# Shaping a minibinder against methylmalonyl-CoA mutase

A histidine on a loop marked our site on the B12 binding domain of methylmalonyl-CoA mutase, the same histidine that coordinates the cofactor's cobalt in the working enzyme. Every structure and binding effect that follows came from computation, with nothing measured at the bench.

The target sequence: MSERIRVVVAKPGLDGHDRGAKVVARALRDAGMEVVYTGLHQTPEQIVETTIQEDADAVGLSVLSGAHMTLFTRVVELLRERGAEDVVVFGGGIIPTHDFAPLAELGVAKVFTPGATTTEIVDWVRQHVATQPVQSGPV

The starting 79-residue binder: PSLLELVERIRAAGSPEEKIDVFIELKKELERRRNSPEVKELIRENFEILRRVFSDYPSVAFLDALDELDYLEERFLNQ

Here is the predicted structure of the unmutated complex.
Amino acid sequence: MSERIRVVVAKPGLDGHDRGAKVVARALRDAGMEVVYTGLHQTPEQIVETTIQEDADAVGLSVLSGAHMTLFTRVVELLRERGAEDVVVFGGGIIPTHDFAPLAELGVAKVFTPGATTTEIVDWVRQHVATQPVQSGPV
Amino acid sequence: PSLLELVERIRAAGSPEEKIDVFIELKKELERRRNSPEVKELIRENFEILRRVFSDYPSVAFLDALDELDYLEERFLNQ
Repeated sequence: MSERIRVVVAKPGLDGHDRGAKVVARALRDAGMEVVYTGLHQTPEQIVETTIQEDADAVGLSVLSGAHMTLFTRVVELLRERGAEDVVVFGGGIIPTHDFAPLAELGVAKVFTPGATTTEIVDWVRQHVATQPVQSGPV
Repeated sequence: PSLLELVERIRAAGSPEEKIDVFIELKKELERRRNSPEVKELIRENFEILRRVFSDYPSVAFLDALDELDYLEERFLNQ
């Protein structure tokens, strides 16, 4: 059993841009979380399989504009199909601001704005992602 | 809007959100005009300006934008 928040950080699709995702993964790890970074070019199916196999509490998607609605939709659908709809989905990257509300309607718990810092992301995950109770952890 | 107008809108935008929204539009216009000689000229003359803009703020999205500038430069200048 895990006493720490476990987060999958993923780059779906054919997107080769991983600097932001690596920085987020490092910030979450530095904050004491368990982070599985999937690497580049993962399909939604691969991401969800990793999420389930790792028993992750959350999955963060870093995406570019263009395929973002399709990629988020597929991840949310697959989590629901696998009975894992309690996994928190969050995201960021180069996402047009007019799609933030539609993404929330799909079930994405948070899309971080382009102005968000790693501190804001870490703080949000701590506050909104549930973990197993631990004697020395949550207070 | 002209390509240069889009670069100026990125520079002048008052928020990181607007900068990224306009950058997304710039990317679309570069692709639409990919065969125009003005695309290479814009990249050679203006991408360092954009790199300074995206380097000036500690943002995960801006790090991704810097990667995208490198990709676009390689793609369009190297054919």

The binder met the target mainly through its second and fourth helices. Each trial edited the best design so far, the parent, and was compared with it.

## 1. Positions 21 and 63

With D to H at position 21 and L to E at position 63, predicted affinity fell sharply. The parent's D21 had hydrogen-bonded to target T97, and its L63 had rested against target R19 and V23. The variant could not be placed reliably, leaving the cause open.

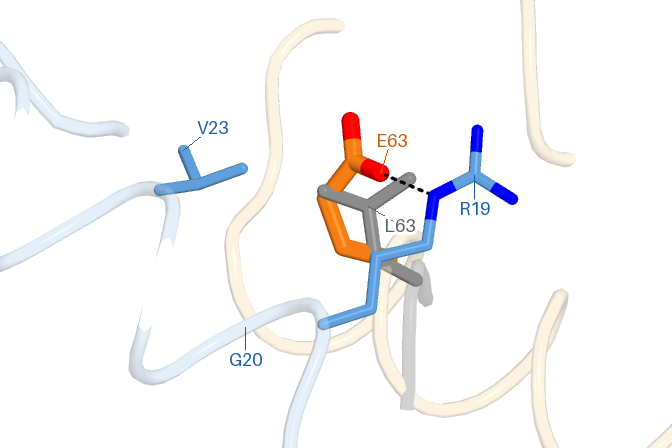
L to E at position 63 beside target R19, G20 and V23, with the old side chain gray, the new one orange and target residues blue. The close-ups each come from a single predicted structure, whose polar contacts are dashed; a bond that most other predictions lack is treated as absent in the text.

## 2. Positions 21 and 64

D to Q at position 21 and D to E at position 64 made predicted binding weaker. Binder Q21 preserved the hydrogen bonding to target T97, while binder E64 traded target G20's backbone for target S62. Binder E17 slipped off target T97 and T113, so the longer side chains may have shifted the fit.

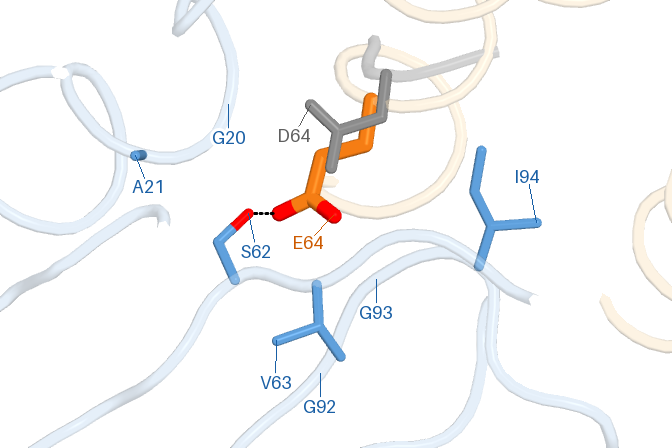
D to E at position 64, near target G20, S62, G93 and I94.

## 3. Positions 17 and 60

After E to D at position 17 and V to L at position 60, the modelled interface deteriorated. The shorter binder D17 lost target T97 and T113, bonding instead to target G115's backbone. Binder L60 extended to target G92 and G93, but the extra contact brought no net benefit.

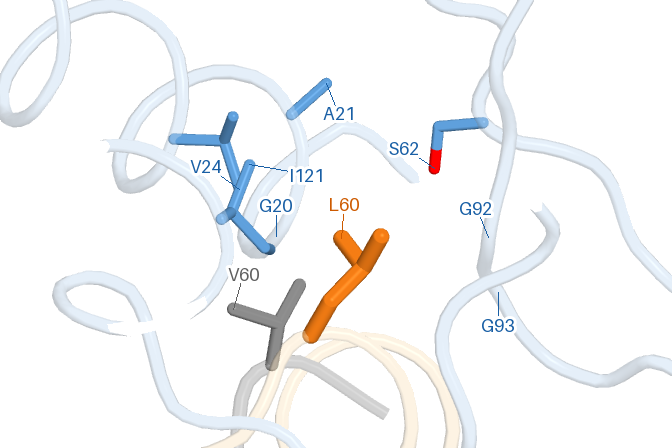
V to L at position 60, among target G20, V24, G92 and G93.

## 4. Positions 20 and 63

I to M at position 20 and L to I at position 63 raised predicted affinity, and this design became the parent. Both kept their partners: target I94 and P114 for M20, target R19 and V23 for I63. Nearby, binder V60 gained a backbone hydrogen bond with target A116 and contact with target T118, while binder Y57 lost its bond to target G115. Reshaping the greasy side chains perhaps let the binder settle better.

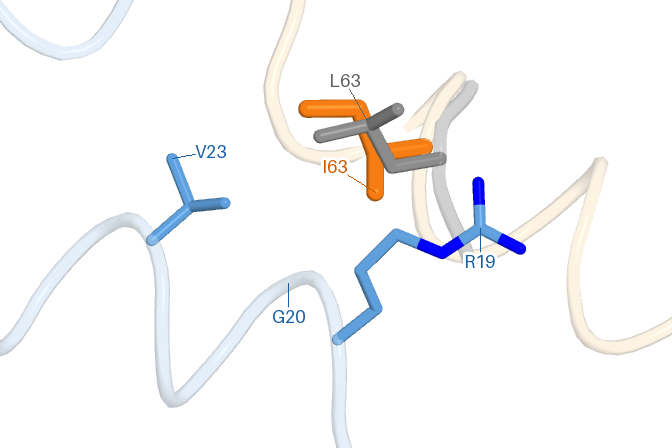
L to I at position 63, beside target R19, G20 and V23.

## 5. Positions 17 and 62

Predicted binding was much weaker with E to R at position 17 and F to Y at position 62. Binder E17 had lain against target T97, T113 and P114, and binder F62 had grazed that proline. No dependable bound structure emerged to explain the loss.

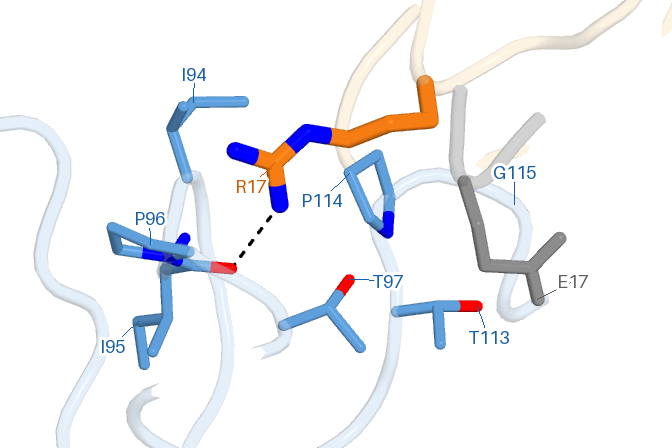
E to R at position 17, near target T97, T113 and P114.

## 6. Positions 59 and 71

With S to G at position 59 and Y to R at position 71, the modelled interface improved, and both edits were carried forward. The binder's loop residue 59 gave up a hydrogen bond to target P114's backbone, and R71 only brushed target H17, where tyrosine had packed. Binder F62, however, now sat against target P114. Glycine may have let the loop accommodate that approach.

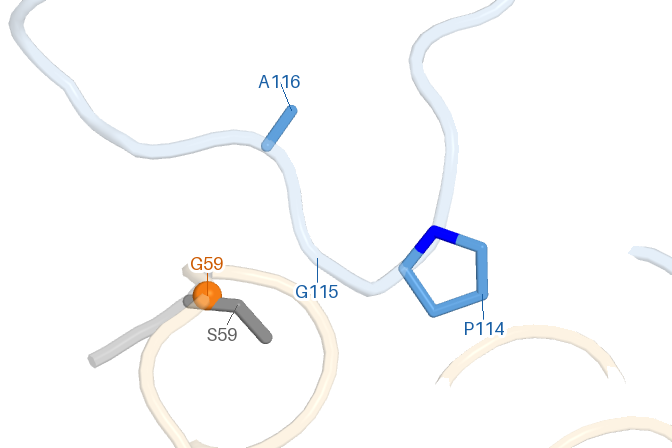
S to G at position 59, alongside target P114, G115 and A116.

## 7. Positions 56 and 57

D to S at position 56 and Y to E at position 57 made predicted binding stronger, giving us a new parent. Neither position, at the end of the binder's third helix and in the following loop, held steady target contact before or after. The contacts did not explain the gain.

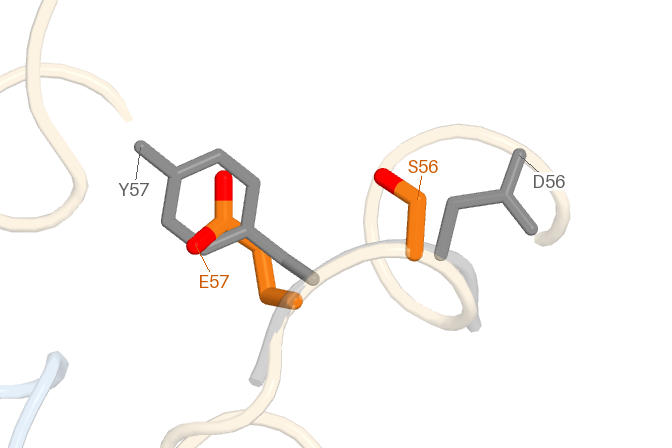
D to S at position 56 and Y to E at position 57, with no target residue close enough to draw.

## 8. Positions 59 and 68

Following G to S at position 59 and E to N at position 68, predicted affinity fell steeply. Binder S59 recovered its bond to target P114, and binder N68 still touched target I94. But binder V60, A61 and F62 lost target T117, G93 and P114, respectively. That hydrogen bond may have come at the expense of neighboring packing.

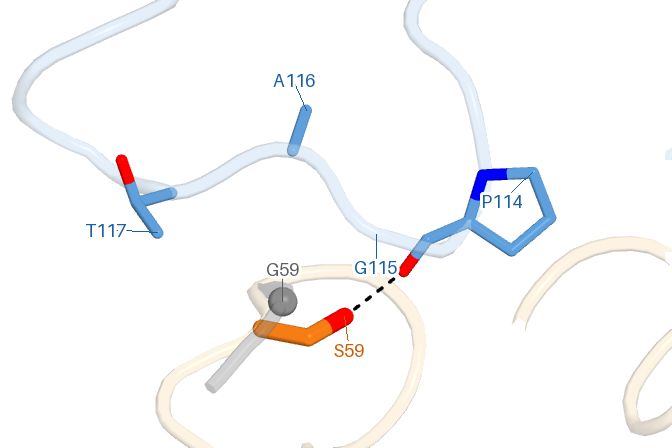
G to S at position 59, beside target P114, G115, A116 and T117.

## 9. Positions 24 and 64

I to L at position 24 and D to Y at position 64 made the modelled interface deteriorate badly. Binder L24 no longer reached target I95. Binder Y64 added hydrogen bonds to target A21 and S62, yet binder V60 and A61 lost target G20 and G93. The ring possibly crowded its neighbors out.

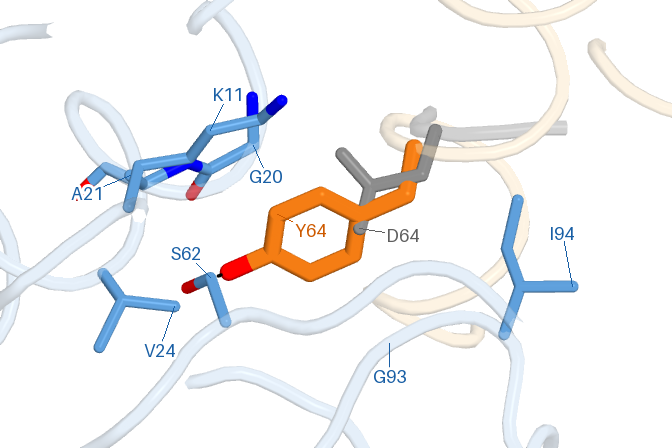
D to Y at position 64, among target G20, A21, S62, G93 and I94.

## 10. Positions 20 and 24

With M to S at position 20 and I to V at position 24, predicted binding was far weaker. Both smaller side chains let go of target I94, as did binder D64 and E68, and binder V24 also lost target I95. This greasy loop probably needed more nonpolar bulk to cover it.

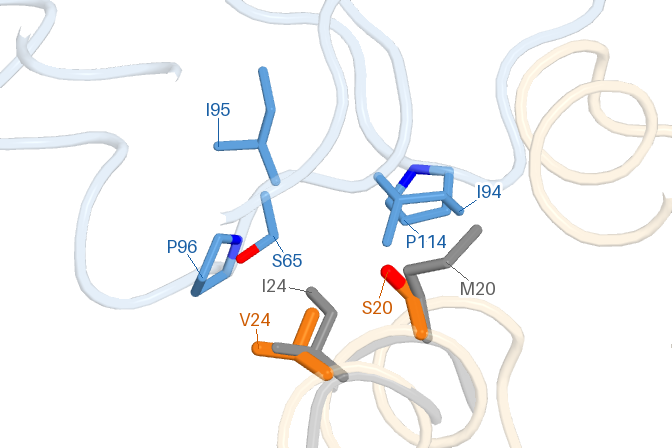
M to S at position 20 and I to V at position 24, facing target I94, I95, P96 and P114.

## 11. Positions 20 and 62

M to I at position 20 and F to I at position 62 brought a large fall in predicted affinity. Binder I20 kept methionine's partners, but binder I62 scarcely reached target P114, and binder D64 lost its bond to target G20. Aromatic rings often nestle against proline, so losing phenylalanine may have contributed.

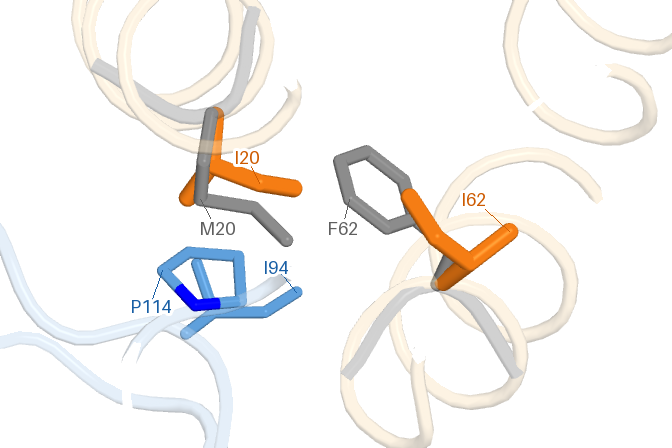
M to I at position 20 and F to I at position 62, near target I94 and P114.

## 12. Positions 24 and 68

After I to R at position 24 and E to Q at position 68, the modelled interface deteriorated severely. Binder R24 only skimmed target I94 and P96, binder Q68 left target I94, and binder D21 lost its bond to target T97's backbone. A long, charged side chain likely suited this nonpolar patch poorly.

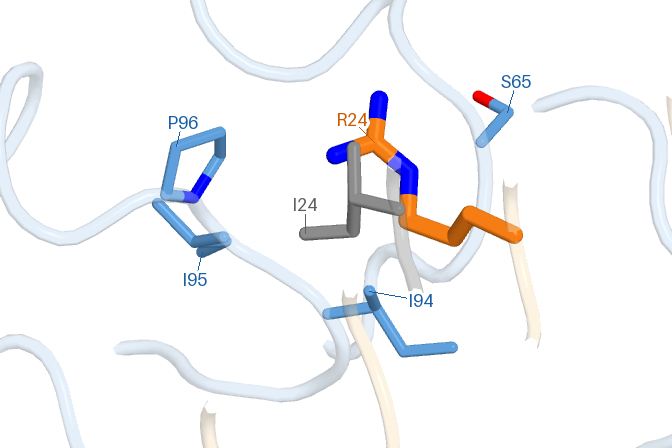
I to R at position 24, opposite target S65, I94, I95 and P96.

## 13. Positions 11 and 62

R to K at position 11 and F to Y at position 62 lowered predicted affinity. Position 11, on the binder's first helix, had no lasting target contact either way. Binder Y62 loosened from target P114, and binder D64 lost its bond to target G20, making the added hydroxyl the likelier cause.

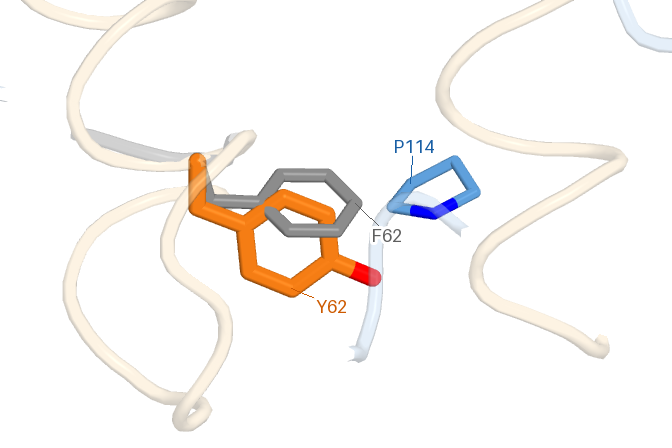
F to Y at position 62, beside target P114.

## 14. Positions 21 and 66

With D to W at position 21 and L to Q at position 66, predicted binding became much weaker. Binder W21 lay across target I94, I95 and P96 but abandoned the hydrogen bonding to target T97. Binder Q66 lost leucine's faint touch on target R19. Greasy contact apparently could not replace the polar anchor.

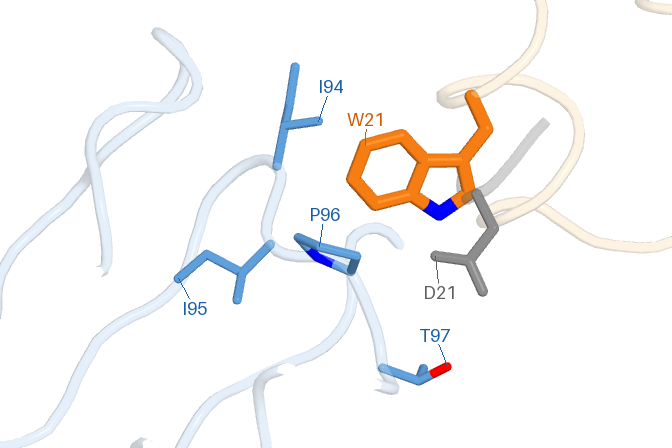
D to W at position 21, near target I94, I95, P96 and T97.

## 15. Positions 20 and 24

For M to Q at position 20 and I to L at position 24, predicted affinity fell a long way. Binder Q20 kept methionine's partners and added a hydrogen bond to target I95's backbone, while binder L24 again missed target I95. Either the amide's polarity or leucine's different branching could have been responsible.

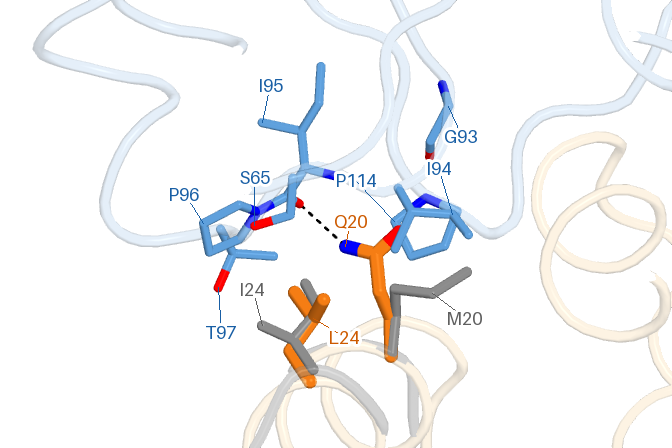
M to Q at position 20 and I to L at position 24, facing target I94, I95, P96 and P114.

## 16. Positions 17 and 64

E to A at position 17 and D to E at position 64 left predicted binding weaker. Binder A17 lost target T113 and hardly reached target T97. Binder E64 formed a salt bridge with target K11 and bonded to target S62, but again gave up target G20's backbone, which aspartate's shorter reach seemed to suit.

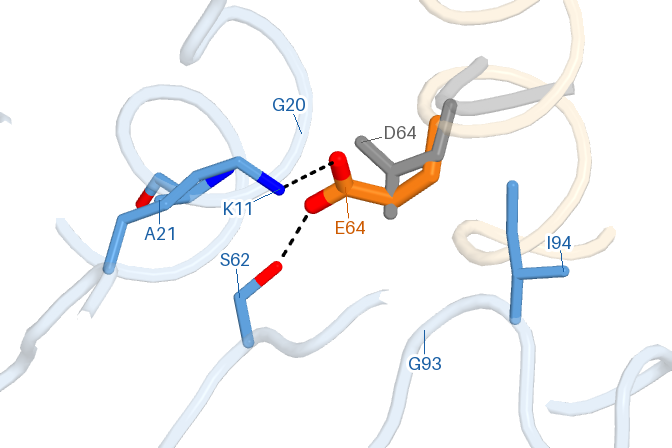
D to E at position 64, near target K11, G20, S62 and I94.

## What the target wanted

The best design came from trial 7 and carried the edits of trials 4, 6 and 7. Its interface was confidently modelled, and its predicted affinity was far above the start's.

Its sequence: PSLLELVERIRAAGSPEEKMDVFIELKKELERRRNSPEVKELIRENFEILRRVFSSEPGVAFIDALDELDRLEERFLNQ

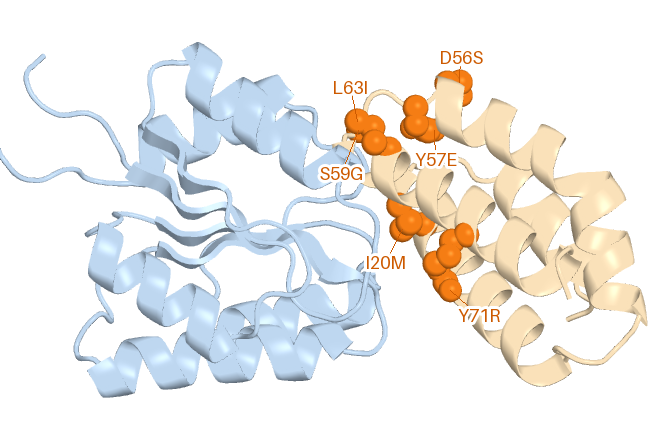
The final complex, with the target pale blue, the binder pale orange and side chains that differ from the start as orange spheres.

Since edits came in pairs, individual preferences remained inferences. The predictions favored nonpolar cover for target I94, I95, P96 and P114, supplied by binder M20, I24 and F62, with binder V60 and I63 against the target helix carrying G20. They favored short acids at binder positions 21 and 64, bonding to target T97 and G20, glutamate at binder position 17 against target T97 and T113, and glycine in the binder's loop at 59.

They argued against small or polar replacements at binder positions 20 and 24, even leucine at 24, and larger side chains at 21 and 64. Above all, they discouraged buying a new hydrogen bond or salt bridge at the cost of the existing fit.